Target, the excinuclease ABC subunit C from Alphaproteobacteria (possibly one domain of it): MTEGAFLYIVRCADGSFYIGTTRTALEIRIAQHKAGTFDGYTCTRLPVTLVFSQWFDRVTDAIENERKLKKWSRAKKEAFIRGDFTALKELSARRSRHPPKPTEI
Starting binder, a nanobody: QVQLVESGGGLVQAGGSLRLSCAASGNIHSINTMGWYRQTPGSQRELVATIARTGDSYAGNTNYVDSVKGRFTISGDNAKNTVYLQMSSLKPEDTAVYYCNLLSFNLLSEKFYDYWGQGTQVTVSS

Here is the predicted structure of the unmutated complex.
Amino acid sequence: MTEGAFLYIVRCADGSFYIGTTRTALEIRIAQHKAGTFDGYTCTRLPVTLVFSQWFDRVTDAIENERKLKKWSRAKKEAFIRGDFTALKELSARRSRHPPKPTEI
Amino acid sequence: QVQLVESGGGLVQAGGSLRLSCAASGNIHSINTMGWYRQTPGSQRELVATIARTGDSYAGNTNYVDSVKGRFTISGDNAKNTVYLQMSSLKPEDTAVYYCNLLSFNLLSEKFYDYWGQGTQVTVSS
């Protein structure tokens, strides 16, 4: 019995994203979303399309990544989903390239 | 740790074809982008083609430099962690060392990890 989980992103008909985790087989969970039988958010925004998935050996790692990803801007999520790592570097680096000045040293 | 092994380079006449392969080992997660860059002496490496490697939804997400559009095709085999560059209608200006690249992203740390192959020479003669 594995303790792992999938992290996944579904694009809804209105262009919004649903981000979730599942210990259930990913194919089954996505079929539930597409059938409108799993979640109130996606069932009112059909059709939906799986746009990202990643297996984590530990479910706690999947949940941590889910929580982090949910805080991202739309622009970062889009860059991530399309694999545009140049754009993702730009969006992340703008905030992290100004190091804290502990002493204005 | 990721290792990239390229193959398929060589000497070919203008108008000919080659297929490059790059096998990745040690990376079994699909949160990455693989691709090909090329370099001539004295120049920076130039992007040639990339493919995003995530579930079925990413299977068609490719990017090409304009000079190879319509002549080169990048594809992947997720089961083998391998990407291919089918190169057709080759021109002398395609002569370069071709490098396989894997760009991995750690979502929690937001750090990127760049991995490069050793390179394979492609020489296109007139």
């Amino acid at each position: 019995m594995t303790e792992g989980a999938f992290l996944y992103i579904v694009r809804c008909a209105d262009g919004s994203f649903y981000i979730g985790t599942t210990r259930t087989a990913l194919e089954i969970r996505i079929a539930q979303h597409k059938a409108g039988t799993f979640d109130g958010y996606t069932c009112t925004r059909l059709p939906v399309t799986l746009v990202f998935s990643q297996w984590f050996d530990r479910v706690t790692d999947a949940i941590e990544n889910e929580r982090k990803l949910k805080k991202w801007s739309r622009a970062k999520k889009e860059a991530f989903i399309r694999g545009d790592f140049t754009a993702l570097k730009e969006l992340s680096a703008r905030r992290s390239r100004h190091p804290p000045k502990p002493t204005e040293i | 740790q990721v290792q990239l092994v390229e193959s398929g380079g060589g000497l070919v006449q203008a108008g000919g074809s080659l297929r490059l392969s790059c096998a990745a080992s040690g990376n079994i997660h699909s949160i990455n982008t693989m691709g090909w860059y090329r370099q001539t002496p004295g120049s920076q490496r130039e992007l040639v083609a990339t493919i995003a490697r995530t579930g079925d939804s990413y299977a068609g997400n490719t990017n090409y430099v304009d000079s190879v559009k319509g002549r080169f095709t990048i594809s992947g085999d997720n089961a083998k962690n391998t990407v291919y560059l089918q190169m057709s209608s080759l021109k002398p200006e395609d002569t370069a060392v071709y490098y396989c690249n894997l760009l991995s992203f750690n979502l929690l740390s937001e750090k990127f990890y760049d991995y490069w192959g050793q390179g394979t020479q492609v020489t296109v003669s007139s």

Excinuclease ABC subunit C takes part in bacterial nucleotide excision repair. Everything said here about structure and binding was computed, not measured at the bench. Residues are numbered sequentially along each chain, not by an antibody scheme.

The site on the target combined a strand running through F52, S53, Q54, W55 and F56 with helices carrying E64, N65, K68, L69, K76, F80, F85, L88, K89 and S92. W72 sat in a loop between them. The surface was therefore largely greasy and aromatic, with positive lysines around it.

In the starting model, the binder's CDR3 did most of the work. L107 lay against N65, K68, L69, W72 and F80, while F105 and F112 covered the F85 and L88 region. E110 formed salt bridges with K68 and K76. From CDR1, I31 reached F52 and F80. Each step below altered the running best, which at first was this starting design.

## Step 1: G55Q + F105W + L107R

G55, in CDR2, had only grazed the target's S53. In CDR3, F105 had packed against W72, F85 and L88, and L107 had filled the space among N65, K68, L69, W72 and F80. The triple variant scored far below the running best, which stayed in place. Its predicted pose was too uncertain for new contacts to be read. One plausible problem was R107, which put a positive charge where a greasy side chain had met K68, but the three substitutions cannot be separated.

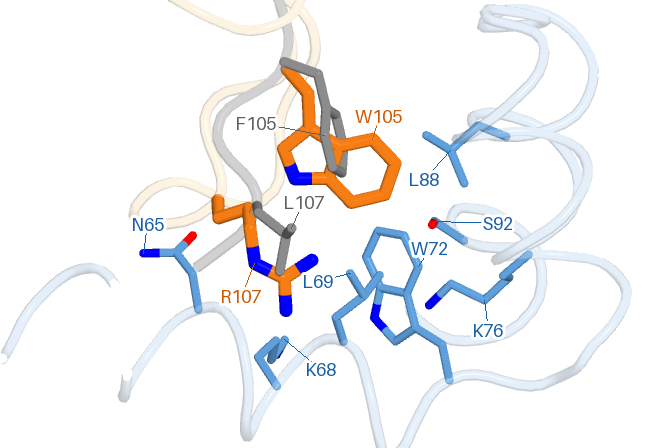
F105W and L107R laid onto the earlier design's pose, with the old side chains in gray, the new ones in orange and target residues N65, K68, L69, W72, K76, L88 and S92 in blue. Throughout, dashed lines are the polar contacts of just the one model drawn; the description keeps to bonds found in a majority of the models.

## Step 2: L108F

L108, also in CDR3, had rested on the target's E64 and N65. With phenylalanine there, the design scored below the running best and was not carried forward. The model gave no dependable view of F108's contacts. The larger aromatic ring may have been too bulky for this spot.

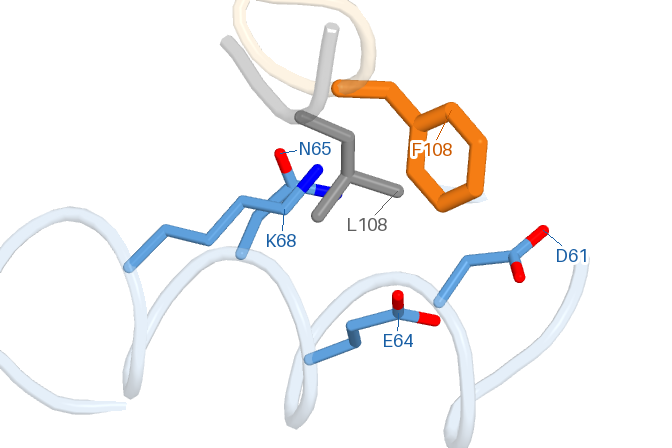
L108F beside target residues D61, E64, N65 and K68.

## Step 3: F112Q

Near the end of CDR3, F112 had packed against F85, L88 and K89 of the target. The glutamine variant scored below the running best, so F112 was kept. No contacts could be assigned to Q112 with confidence. A likely reason is that a polar side chain replaced an aromatic one facing F85 and L88.

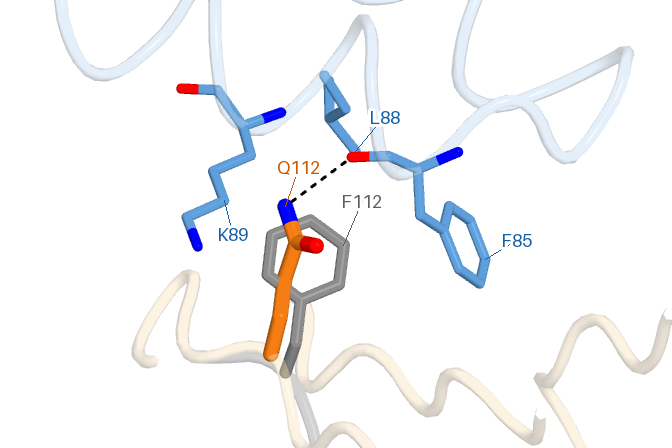
F112Q beside target residues F85, L88 and K89.

## Step 4: Y58H + F105Y + L107R

Y58, in CDR2, had no lasting contact with the target. F105 had covered W72, F85 and L88, and L107 had touched N65, K68, L69, W72 and F80. Together the three substitutions scored below the running best, which remained unchanged. Again the predicted interface was not reliable enough to describe. R107 brought a positive charge toward K68, as in step 1, and this may have contributed, though nothing here isolates it.

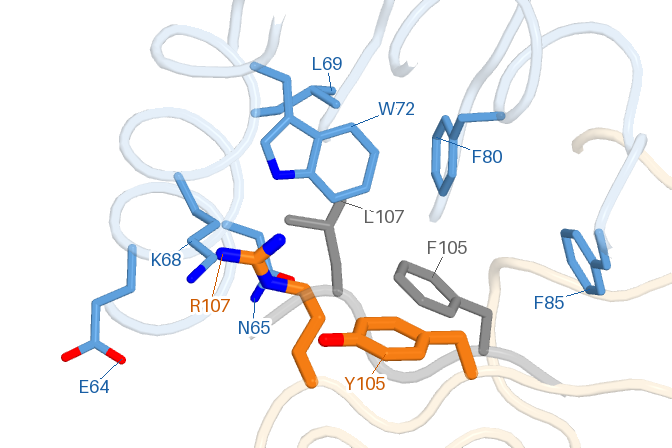
F105Y and L107R laid onto the earlier design's pose, with target residues E64, N65, K68, L69, W72, F80 and F85.

## Step 5: N32K + Y58F + L108I

N32, in CDR1, had brushed F85, Y58 had made no steady contact, and L108 had packed on E64 and N65. This combination also scored below the running best and was set aside. The new side chains could not be placed with confidence. Isoleucine is as greasy as leucine but branches differently, so shape at position 108 may have mattered; K32 could equally have been at fault.

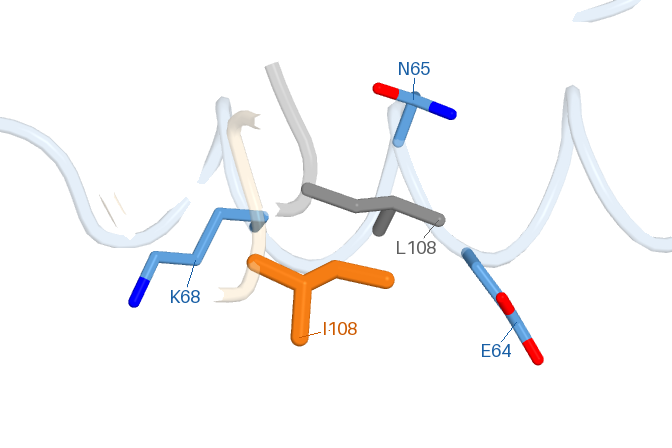
L108I beside target residues E64, N65 and K68.

## Step 6: Y58F

Here the CDR2 substitution was tried alone, at a residue without steady target contact. It scored level with the running best, and Y58 stayed. F58 made no steady contact either, although the backbone of H29 gained a hydrogen bond to the target's Q54. The flat result fits a side chain that lay away from the interface.

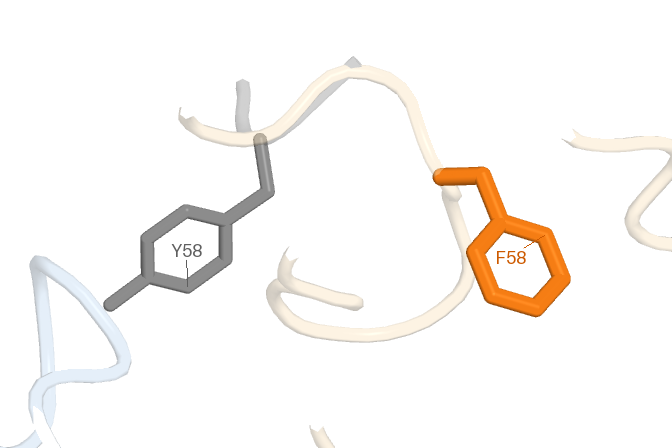
Y58F with the old binder laid onto the new pose, where no target residue is close enough to be drawn.

## Step 7: S57R + F105R + E110D

S57, in CDR2, had no steady contact. F105 had packed on W72, F85 and L88. E110 had touched K68 and W72, formed salt bridges with K68 and K76, and hydrogen-bonded to S92. The variant landed far below the running best, which was retained, and its contacts could not be trusted. R105 placed a charge among greasy residues, a probable penalty, but the shorter acid at 110 may also have played a part.

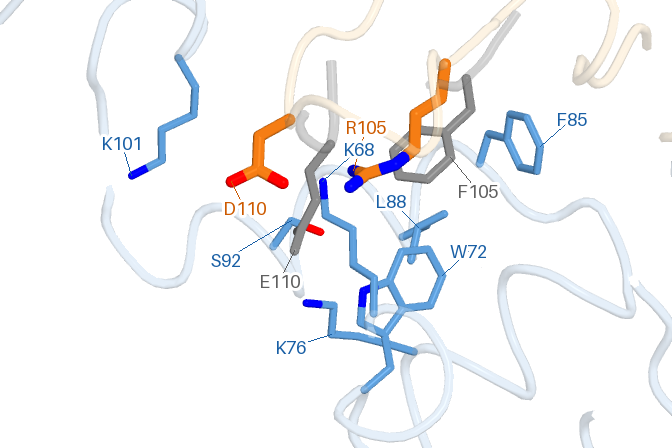
F105R and E110D beside target residues K68, W72, K76, F85, L88, S92 and K101.

## Step 8: H29W

H29, in CDR1, had made no steady contact with the target. Its replacement by tryptophan left the score level with the running best, and the histidine remained. W29 only grazed Q54. The large ring apparently found little to pack against, which would fit the absence of a gain.

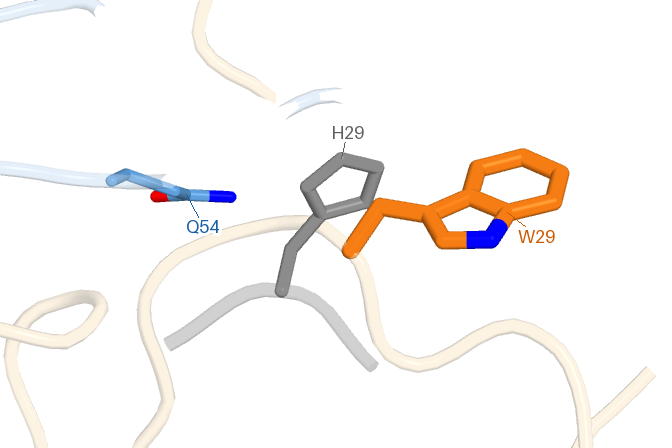
H29W with the old binder laid onto the new pose, beside target residue Q54.

## Step 9: L103V

L103 had packed on F85 from the start of CDR3. The valine variant was indistinguishable in score from the running best, so L103 was kept. V103 still packed on F85, and A52 of the binder now touched G83. The smaller greasy side chain seems to have preserved enough of the original contact.

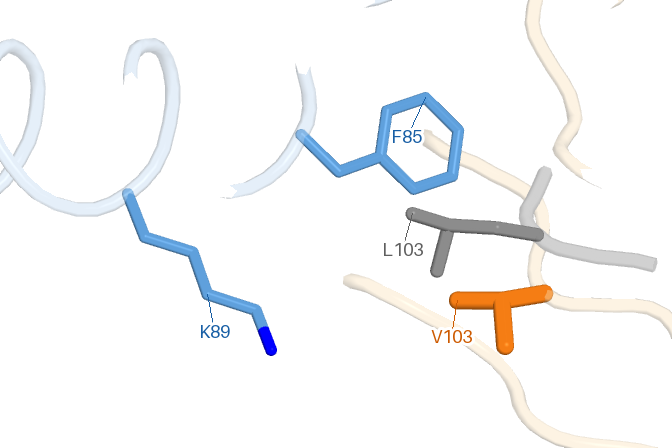
L103V beside target residues F85 and K89.

## Step 10: T33Y + L103M + L108D

T33, in CDR1, and L103 had both packed on F85, while L108 had rested on E64 and N65. The triple variant scored below the running best and went no further. No trustworthy contacts emerged for the new residues. D108 would have brought a negative charge near the negative E64, a possible source of repulsion, but the other two substitutions may have contributed.

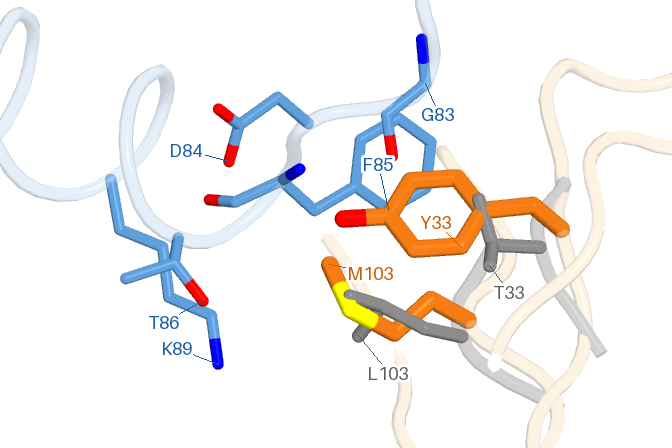
T33Y and L103M laid onto the earlier design's pose, with target residues G83, D84, F85, T86 and K89.

## Step 11: Y58W + L107G + F112P

Y58 had no steady contact, L107 had packed among N65, K68, L69, W72 and F80, and F112 had covered F85, L88 and K89. Far below the running best was where this variant scored, and the running best stood. Its interface was not predicted with confidence. Two greasy CDR3 side chains had been cut down at once, which probably removed much of the packing; their shares cannot be divided.

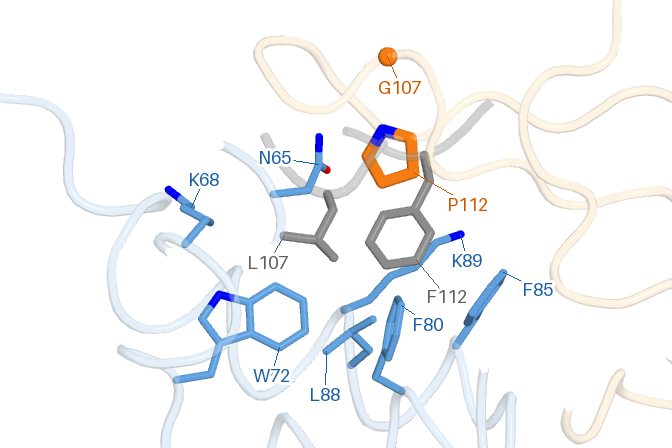
L107G and F112P laid onto the earlier design's pose, with target residues N65, K68, W72, F80, F85, L88 and K89.

## Step 12: A52Q

A52, in CDR2, had only skimmed R82 and G83 on the target. The glutamine variant scored level with the running best, and alanine stayed. Q52 packed on G83, a firmer contact than before. That small gain, near the edge of the site, was apparently too minor to register.

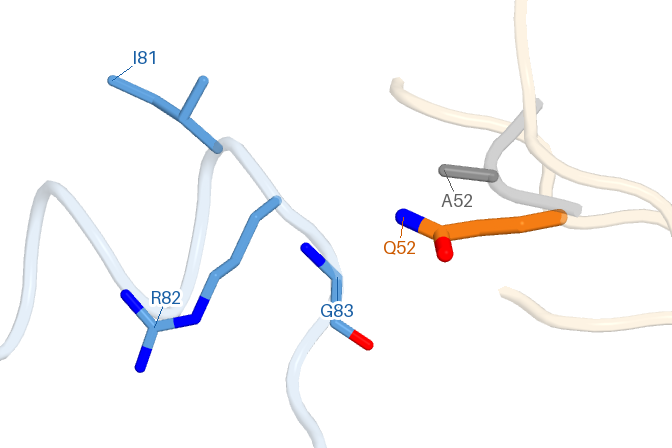
A52Q beside target residues I81, R82 and G83.

## Step 13: L107I

L107 had lain against N65, K68, L69, W72 and F80 in the heart of the CDR3 contact. With isoleucine, the design scored above the running best and replaced it, so later steps carried I107. The new side chain touched the same five target residues. The contacts therefore do not explain the gain; a better fit of isoleucine's branched shape is only a possibility.

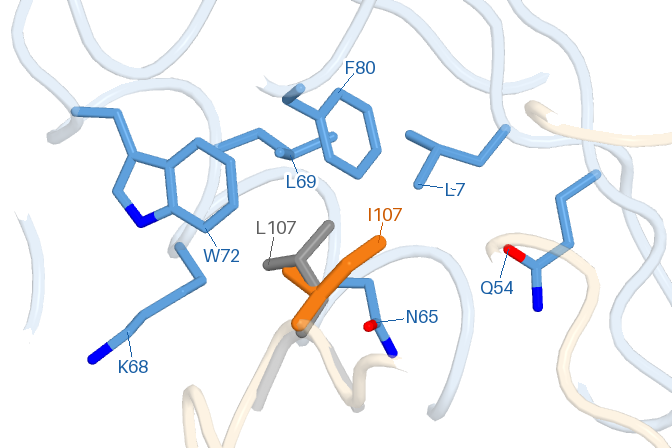
L107I beside target residues L7, Q54, N65, K68, L69, W72 and F80.

## Step 14: K111R

K111, in CDR3, made no steady contact with the target. Arginine in its place brought no real change in score, and the running best kept its lysine. R111 was equally free of steady contact. Since both side chains are positively charged, a neutral result is unsurprising.

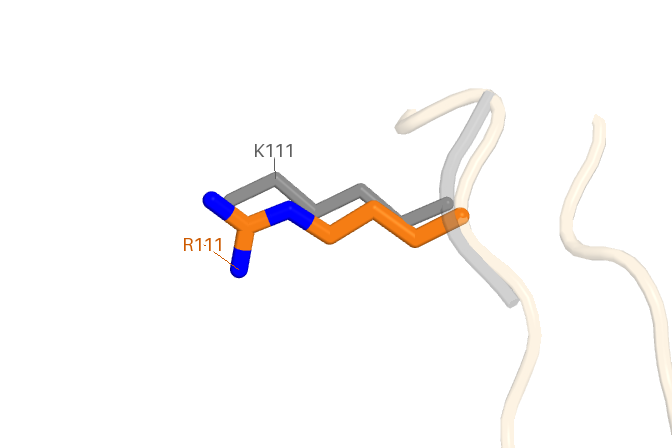
K111R, where no target residue is close enough to be drawn.

## Step 15: I31V + L103F + K111R

I31, in CDR1, had packed on F52 and F80, and L103 on F85, while K111 had no steady contact. The combination matched the running best in score and was not adopted. V31 packed on F80 and F85, F103 kept its hold on F85, and R111 still touched nothing steadily. All the greasy positions had remained greasy, which may be why the score held.

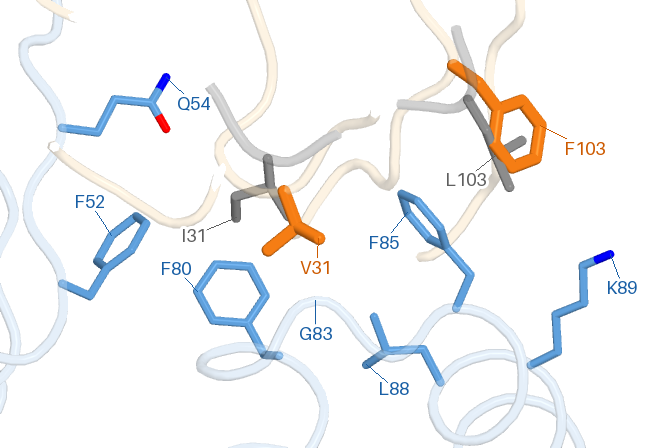
I31V and L103F beside target residues F52, Q54, F80, G83, F85, L88 and K89.

## Step 16: L108G

In the running best, L108 packed on E64, N65 and K68. The glycine variant scored below it, so leucine was retained. The pose shifted: G108's backbone hydrogen-bonded to K68, but E110 lost its packing and salt bridge with K68 and its hydrogen bond to S92. Without a side chain at 108, the loop probably lost packing that had helped to hold it in place.

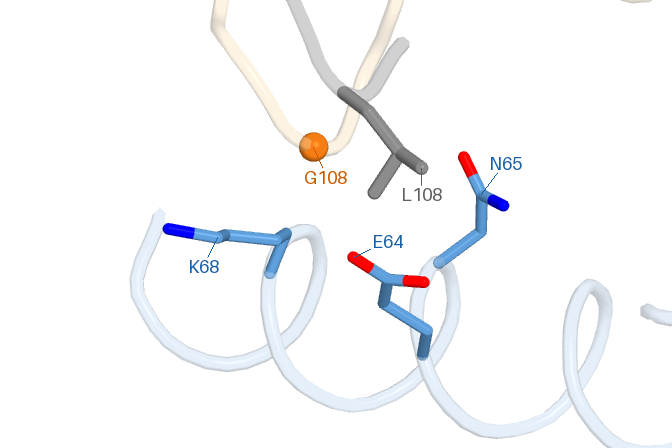
L108G beside target residues E64, N65 and K68.

## Step 17: T54Q

T54, in CDR2, lightly touched V51, F52, F80, I81, R82 and G83. Its glutamine variant scored level with the running best, which did not change. Q54 of the binder brushed only I81 and R82, while the backbone of S30 gained a hydrogen bond to the target's own Q54. These modest changes may have offset each other.

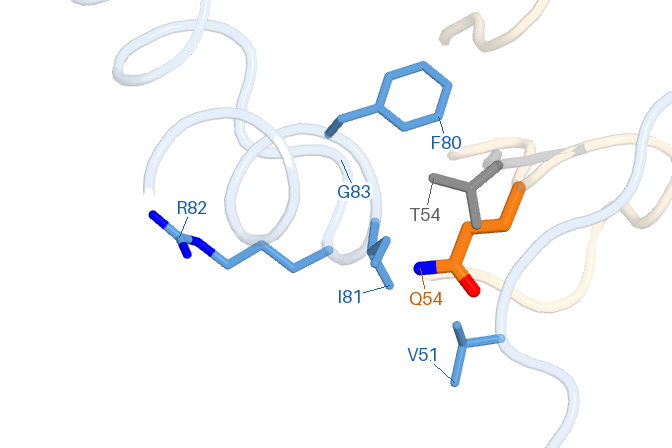
T54Q beside target residues V51, F80, I81, R82 and G83.

## Step 18: H29S + L103F + K111R

H29 and K111 had no steady contact with the target, and L103 packed on F85. This variant scored far above the running best and took its place. The pose shifted. S29 packed on Q54, F103 stayed on F85, and R111 remained without steady contact. N27 gained a backbone hydrogen bond to Q54, packing on F56, and a side-chain hydrogen bond to the backbone of D57. T33 lost F85, and E110 lost its packing on W72. The new CDR1 contacts may account for the gain, with the small, polar S29 perhaps easing the closer approach, but H29S was never tested alone.

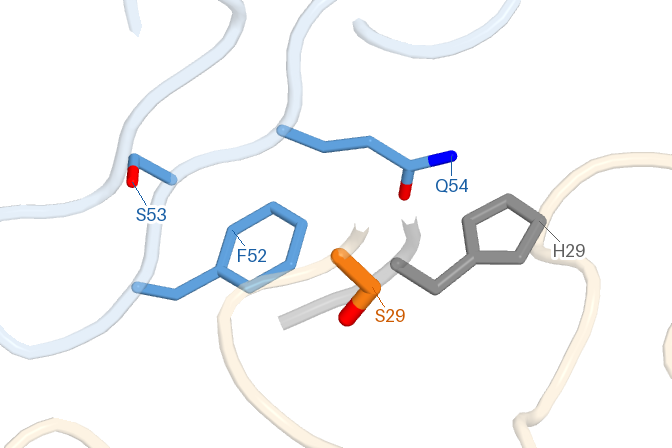
H29S with the old binder laid onto the new pose, beside target residues F52, S53 and Q54.

The overall best design, carrying H29S, L103F, L107I and K111R, scored far above the start, with a moderately confident predicted interface: QVQLVESGGGLVQAGGSLRLSCAASGNISSINTMGWYRQTPGSQRELVATIARTGDSYAGNTNYVDSVKGRFTISGDNAKNTVYLQMSSLKPEDTAVYYCNLFSFNILSERFYDYWGQGTQVTVSS

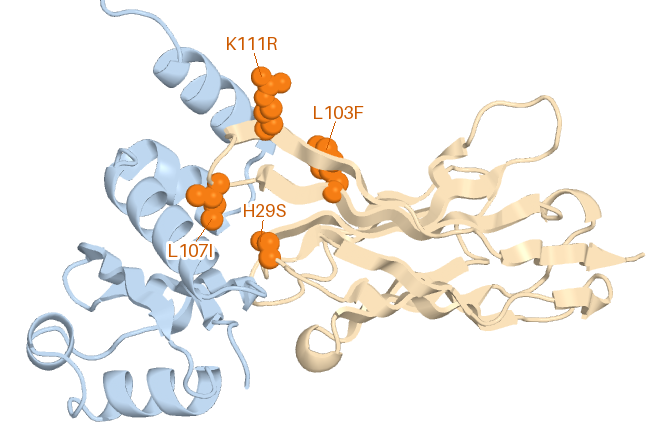
The whole final complex, with the target in pale blue, the binder in pale orange and the side chains that differ from the start as orange spheres.

## What this target wants from a binder

The predictions favor a greasy CDR3 core. Position 107 does best with isoleucine, set among N65, K68, L69, W72 and F80; arginine and glycine appeared there only in lower-scoring combinations. Position 108 favors leucine: phenylalanine and glycine each scored lower alone, and isoleucine and aspartate did so in company.

Around F85 and L88, the predictions favor phenylalanine at 112, where glutamine alone was worse. Phenylalanine at 105 also looks worth keeping, although its replacements were always tested with other substitutions. Position 103 is more tolerant, accepting leucine, valine or phenylalanine against F85.

E110 suits the lysines, pairing with K68 and K76. Retaining it is sensible, though its only replacement, aspartate, came in a group. In CDR1, a greasy residue at 31 fits F52 and F80, while N27 and a small polar S29 can meet the strand around Q54. Credit for that last gain remains shared.

What the predictions advise against is charge or lost bulk in the greasy core, and oversized side chains at 108. Little is expected from changes at 58 or 111, which lie away from the target, or from glutamine at 52 or 54 on the rim.